User: The target is an OmpH family outer membrane protein from Alphaproteobacteria.

Target sequence: MLKKIISPIFITCSLAFASPAFAEPIILVFDVDRAITQSKAGRSMASQLEEQVAKVRADEGDIFKGLQSEAEKLKEQQKLLAPEALQKKVEELRMKEVEGRRSLNEKSKSIQAGGQRAAAEILKIAEEELSAISKERKADIVMRSDAVFFASPAINVTAELVSRLDKRLTKVKVTPIALKKDGQ

Starting minibinder: DDDDDDDESSEANSEMFARARKKAIKDGDFERAEKILRLFLEWLVSDDPDAVMKAFKEFLASQ

Predicted starting complex, target first:
Amino acid sequence: MLKKIISPIFITCSLAFASPAFAEPIILVFDVDRAITQSKAGRSMASQLEEQVAKVRADEGDIFKGLQSEAEKLKEQQKLLAPEALQKKVEELRMKEVEGRRSLNEKSKSIQAGGQRAAAEILKIAEEELSAISKERKADIVMRSDAVFFASPAINVTAELVSRLDKRLTKVKVTPIALKKDGQ
Amino acid sequence: DDDDDDDESSEANSEMFARARKKAIKDGDFERAEKILRLFLEWLVSDDPDAVMKAFKEFLASQ
Repeated sequence: MLKKIISPIFITCSLAFASPAFAEPIILVFDVDRAITQSKAGRSMASQLEEQVAKVRADEGDIFKGLQSEAEKLKEQQKLLAPEALQKKVEELRMKEVEGRRSLNEKSKSIQAGGQRAAAEILKIAEEELSAISKERKADIVMRSDAVFFASPAINVTAELVSRLDKRLTKVKVTPIALKKDGQ
Repeated sequence: DDDDDDDESSEANSEMFARARKKAIKDGDFERAEKILRLFLEWLVSDDPDAVMKAFKEFLASQ
């Protein structure tokens, strides 16, 4: 029967299916900064930082209202003071302004340090959960979203990372950290 | 400082400083308020208060 001669087509099709489709890597993409900022813990941190910064801004306003009042009093006294006495009072007010600015800068740095520590606490848990996601999905590589031009939603694990982070940590405490000065 | 009979001019200059400081504080621009305060304190004790007043007016115009 002549049908045995036509079987070469089946052999050719078998060779075509031995192709390299088996070597595709599993790639994930994530945005850690977005995961933190969108998490419950990240929002708790942001709210506390905003409140602490707002308090420093209010303290700054009170300092400058006080300096304004003293400047007005000094102008009223100007004609009653000898030139040397006026210079002394002006220097005292300059020093008060300098000390006020230094105090406010220290408070701002303490708030920033407290925020950095709170962010590090959130990041530690986020890294643990990202490691777990990577193992479960058998990822060959995990890339930061800022390292790629485009990633399909199917490989972006940022939303899953947020969900897992929210199950482990809903709040953090932001405690301002006093920073050492020169000679302390 | 000038101790002549030009107290009305000195009072007008002082009011210009005070108004500018109050506006900066109200706006929450404390860097601007600080600069204005420093110029005012210099104006009070300067050997050349007219030069300080000119510098202040130029600062205001640089907006």

All structures and binding outcomes here are computed and would need confirming by experiment.

What happens with binder Trp43 to Ser, in helix 2?

Model: Computed binding goes down. Trp43 rests against the target's Lys75, whereas serine makes no lasting contact, probably because it is too short. The starting design remains the incumbent, the best so far.

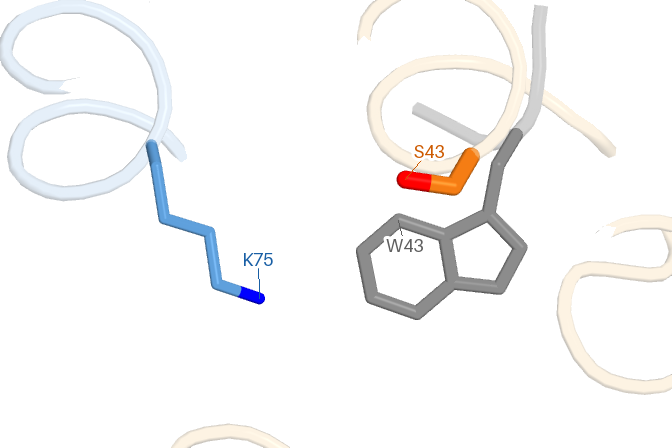
Trp43 to Ser beside target Lys75, with the old side chain gray, the new one orange and target residues blue. Only one of the repeated predictions is pictured each time, with dashes for its possible hydrogen bonds; a bond that most other predictions lack is treated as absent in the text.

User: And Phe30 to Glu, in the same helix?

Model: Predicted affinity is far lower. Phe30 lies against target Glu60, Gly61 and Phe64, and the variant has no reliable bound structure. Losing the ring and putting an acid beside Glu60 may both hurt.

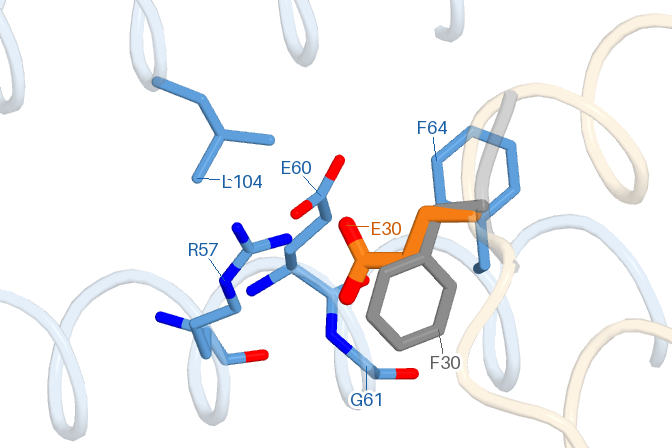
Phe30 to Glu, overlaid on the earlier pose near target Glu60, Gly61 and Phe64.

User: What about Asp1 to Glu, at the terminus, with Leu41 to Pro in helix 2?

Model: A large predicted loss. Asp1 has no stable contact, while Leu41 meets target Val90 and Leu93. The variant cannot be placed confidently; proline plausibly disrupts the helix, though neither replacement is tested alone.

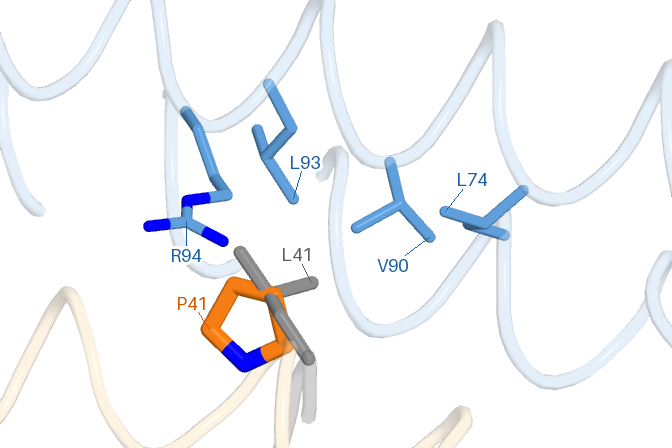
Leu41 to Pro near target Val90 and Leu93.

User: How does Glu34 to Asp, in helix 2, fare?

Model: It is predicted to bind far worse. Glu34 touches target Phe64 and Glu97 and forms a salt bridge with Arg101. Aspartate keeps the charge but may lack the reach, although the variant's placement is too uncertain to tell.

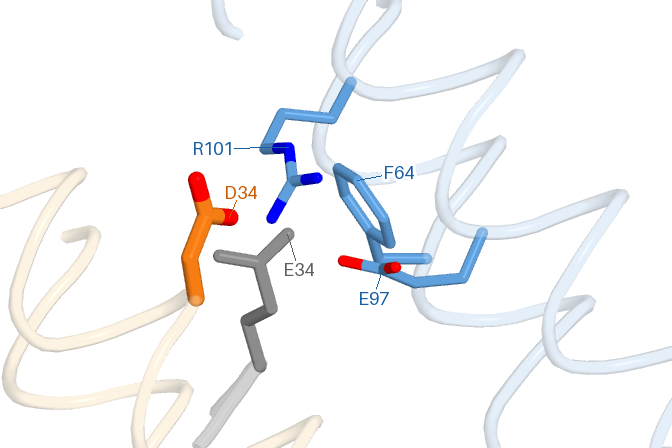
Glu34 to Asp near target Phe64, Glu97 and Arg101.

User: What about Glu11 to Ile in helix 1, with Arg38 to Ala in helix 2?

Model: Computed binding goes down sharply. Glu11 makes no consistent contact, but Arg38 forms a salt bridge with target Glu97. Removing that charge pair is a plausible cause, though the replacements come together and yield no dependable complex to inspect.

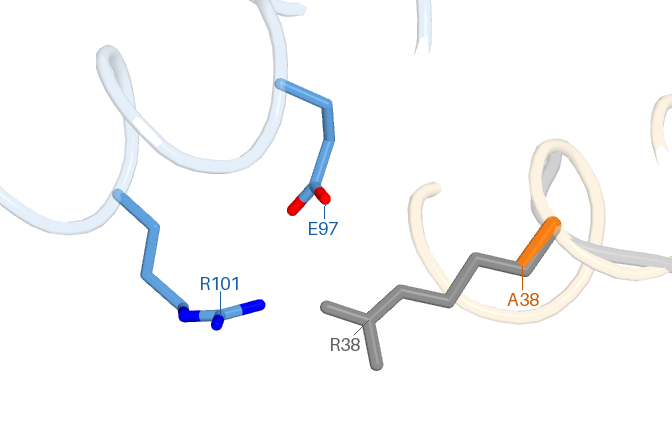
Arg38 to Ala, overlaid on the earlier pose near target Glu97 and Arg101.

User: And Glu34 to Arg?

Model: Computed binding goes up, making this the incumbent. Glutamate sat beside a like charge, target Glu97. Arginine keeps the contact with target Phe64 and forms salt bridges with Glu60 and Glu97, which probably outweigh its closeness to the positive Arg101. Binder Glu31 now pairs with Arg101, and binder Arg21 with target Glu72.

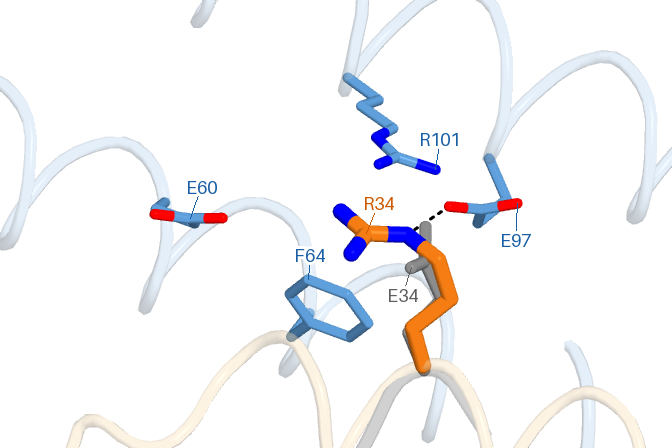
Glu34 to Arg among target Glu60, Phe64, Glu97 and Arg101.

User: With Arg34 carried forward, what do Ser14 to Asp, in helix 1, and Leu41 to Tyr do?

Model: Predicted affinity is about the same, so neither is kept. Aspartate touches target Lys75 as serine did. In the incumbent Leu41 meets only target Leu93, while the larger tyrosine also reaches Val90 and Arg94. Losses elsewhere may offset this: binder Arg21 loses its salt bridge, and binder Phe40 and Leu44 leave Lys75.

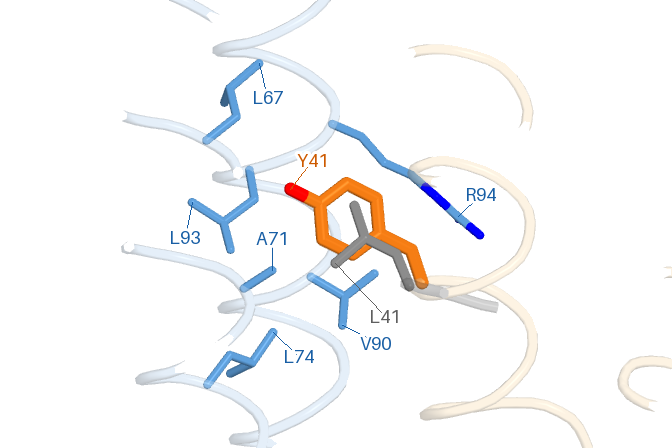
Leu41 to Tyr near target Val90, Leu93 and Arg94.

User: How about Arg34 to Trp with Leu44 to Glu, both in helix 2?

Model: The pair is predicted to bind much worse, with no trustworthy bound arrangement. Tryptophan cannot reproduce the salt bridges to target Glu60 and Glu97, and glutamate puts a charge where Leu44 lay against target Leu74 and Lys75. Either or both could be responsible.

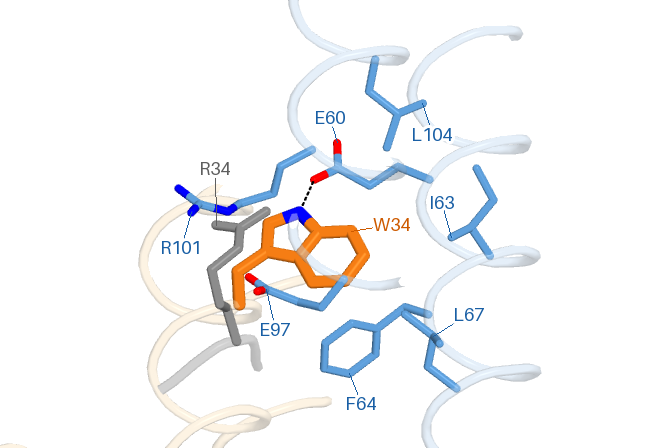
Arg34 to Trp near target Glu60, Phe64, Glu97 and Arg101.

User: And Ser14 to Gln, with Glu42 to Trp in helix 2?

Model: That is a predicted loss. Position 14 still touches target Lys75, but the salt bridge from Glu42 to target Arg94 gives way to a glancing tryptophan contact. The missing charge pair seems the likelier explanation, though it is not isolated.

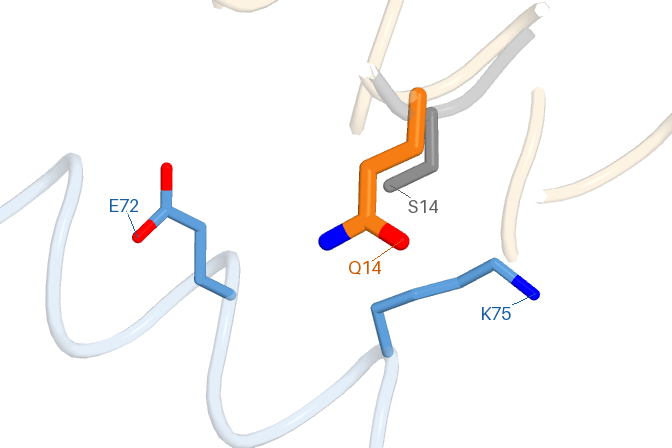
Ser14 to Gln near target Glu72 and Lys75.

User: What comes of Leu37 to Arg and Phe40 to Tyr, both in helix 2?

Model: Predicted affinity is much lower. Leu37 sits against target Leu67, and Phe40 against target Ala71 and Lys75. Adding a charge and a hydroxyl may be costly on this largely nonpolar surface, but the variant's position is unresolved and the two effects cannot be separated.

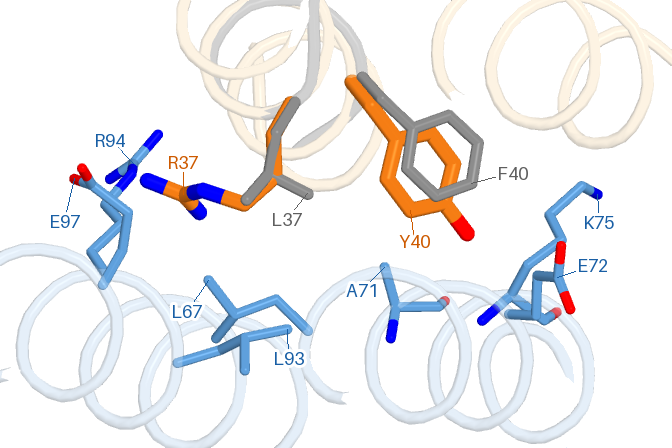
Leu37 to Arg and Phe40 to Tyr, overlaid on the earlier pose near target Leu67, Ala71 and Lys75.

User: And Asp7 to Glu, in helix 1?

Model: Computed binding is essentially unchanged. Both acids form a salt bridge with target Lys79, so the extra length seems to add nothing. Asp7 stays.

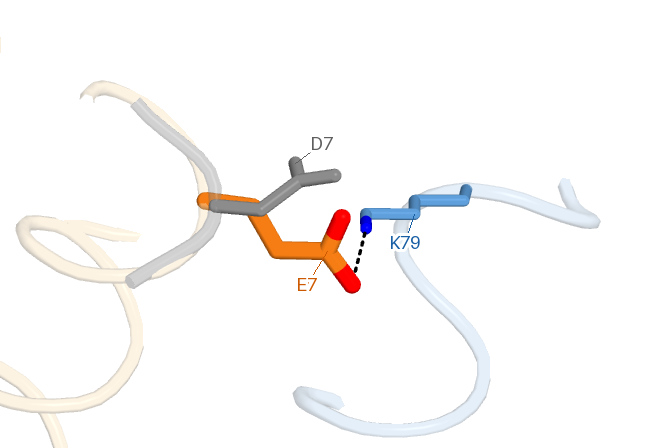
Asp7 to Glu beside target Lys79.

User: What about Arg21 to Leu, in helix 1, with Arg34 to Asp?

Model: The predicted loss is large. Leucine keeps the contact with target Gln68 but gives up the salt bridge to Glu72. Aspartate still touches target Phe64, yet loses the bridges to Glu60 and Glu97 and sets a negative charge beside the latter. Binder Glu31 also parts from target Arg101. Charge reversal at 34 is a likely contributor.

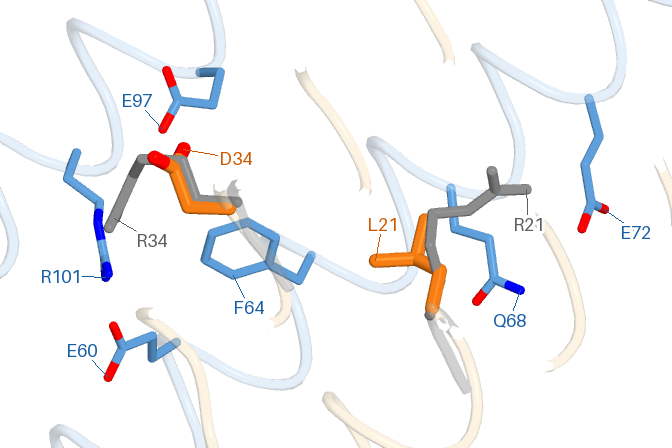
Arg21 to Leu and Arg34 to Asp near target Glu60, Gln68, Glu72 and Glu97.

User: How do Ser10 to Gln and Ser14 to Gly, both in helix 1, fare?

Model: Predicted affinity holds roughly level, and the incumbent stays. Ser10 hydrogen bonds to target Lys75 and Ser14 rests against it, whereas glutamine only grazes target Gln78 and glycine hardly reaches Lys75. New contacts, including a salt bridge from binder Glu15 to Lys75, may compensate.

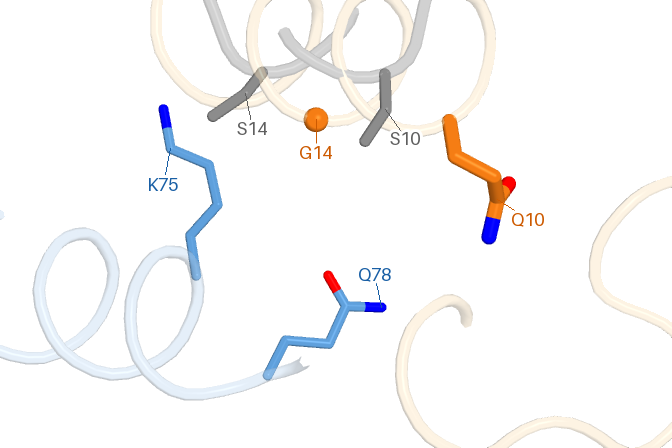
Ser10 to Gln and Ser14 to Gly near target Lys75 and Gln78.

User: And Phe30 to Ala with Arg34 to Pro?

Model: Computed binding goes far down. Alanine merely brushes target Glu60, where the ring also covered Gly61 and Phe64. Proline still touches target Phe64, Glu97 and Arg101, but forms no salt bridges and may strain the helix. Both replacements could contribute.

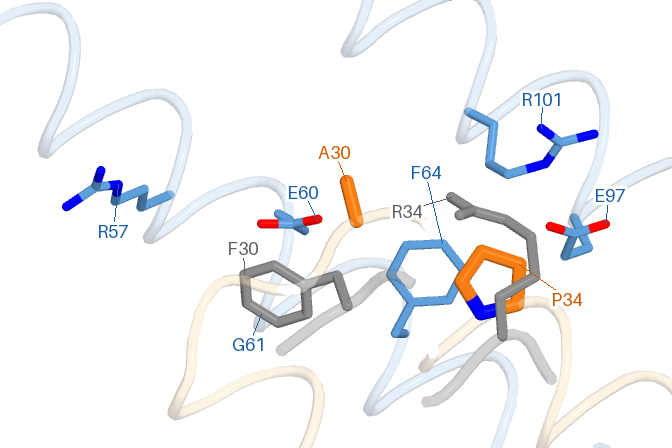
Phe30 to Ala and Arg34 to Pro near target Glu60, Phe64 and Glu97.

User: What does Phe40 to Trp do?

Model: It is predicted to bind about as well, and is not kept. The larger ring adds target Leu74 to its contacts with Ala71 and Lys75. Binder Glu15 gains a salt bridge with Lys75, but binder Ser10, Trp43 and Leu44 lose touch with that lysine, so the changes may cancel.

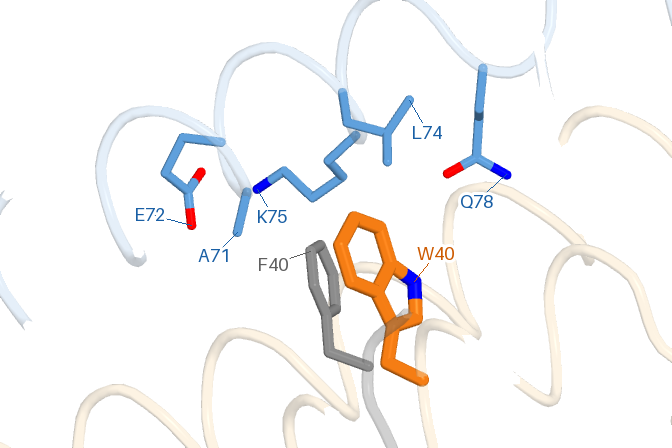
Phe40 to Trp near target Ala71, Leu74 and Lys75.

User: And Arg21 to Leu with Lys22 to Asp, both in helix 1?

Model: A predicted gain, so both join the incumbent. Leucine again keeps target Gln68 and forgoes the Glu72 salt bridge, while aspartate only skims Gln68, which Lys22 lay against. Binder Ala18 gains a backbone hydrogen bond to Gln68, and binder Phe30 reaches target Arg57. Other contacts disappear, including binder Glu31 with target Arg101, so the contacts do not clearly explain the gain. It does suggest that Asp34 drove the earlier loss alongside Leu21.

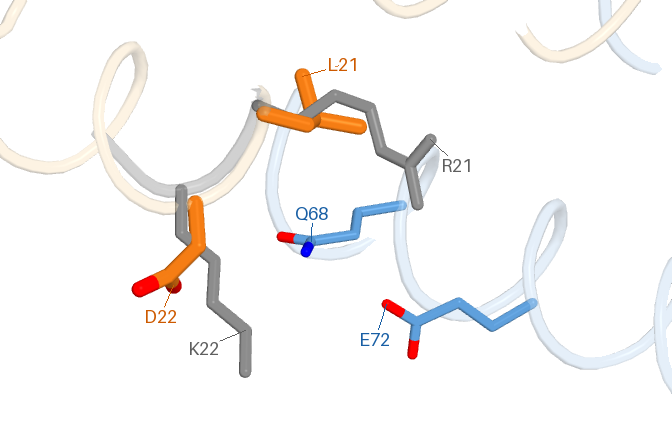
Arg21 to Leu and Lys22 to Asp near target Gln68 and Glu72.

User: On that incumbent, what about Phe30 to Trp?

Model: Predicted affinity is lower. Tryptophan covers the same target residues, Arg57, Glu60, Gly61 and Phe64, and adds a hydrogen bond to Glu60. However, binder Arg34 loses its salt bridge to Glu60, and binder Gly28 its backbone hydrogen bond to Arg57. The bulkier ring may displace its neighbors.

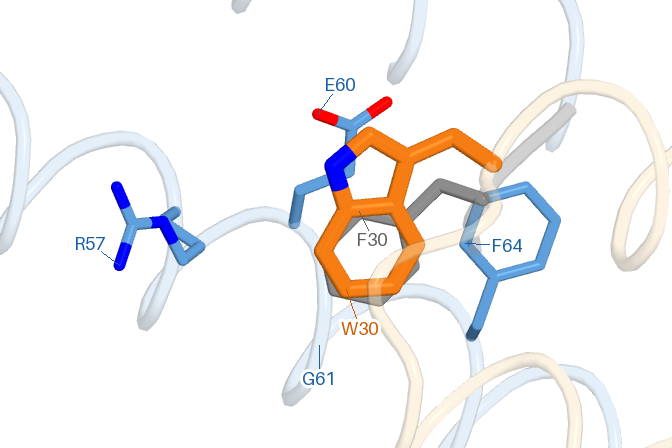
Phe30 to Trp near target Arg57, Glu60, Gly61 and Phe64.

User: Which design comes out best, and what does this target want from a binder?

Model: The design predicted to bind best carries Arg21 to Leu, Lys22 to Asp and Glu34 to Arg, and its interface is confidently modelled.

Final sequence: DDDDDDDESSEANSEMFARALDKAIKDGDFERARKILRLFLEWLVSDDPDAVMKAFKEFLASQ

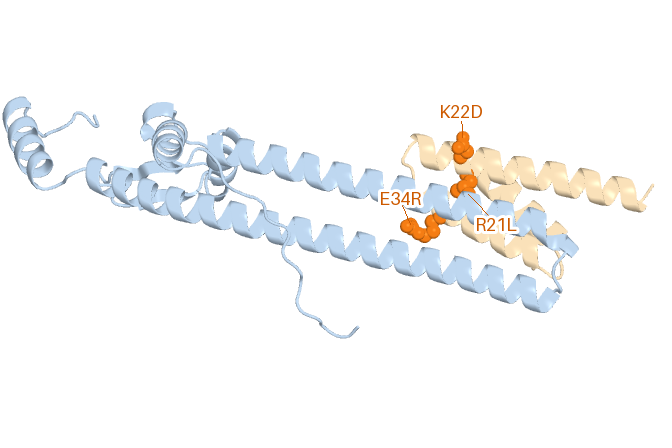
The final complex, with the target pale blue, the binder pale orange and the replaced side chains as orange spheres.

The predictions favor an interface carried mainly by binder helix 2, with phenylalanine at 30 against target Phe64 and a long, positive arginine at 34 bridging target Glu60 and Glu97. Trp43 is preferred over serine beside target Lys75.

Less directly, paired replacements support nonpolar side chains at binder positions 37, 40, 41 and 44, facing target Leu67, Ala71, Val90 and Leu93. They also support keeping binder Arg38 and Glu42 opposite target Glu97 and Arg94. In helix 1, Leu21 and Asp22 are favored together, while positions 7, 10 and 14 tolerate some change.

The predictions argue against acids at 30 or 34, proline in helix 2 and charges on its nonpolar face. Larger rings at 30, 40 or 41 add local contacts, but none of those variants brings a predicted gain.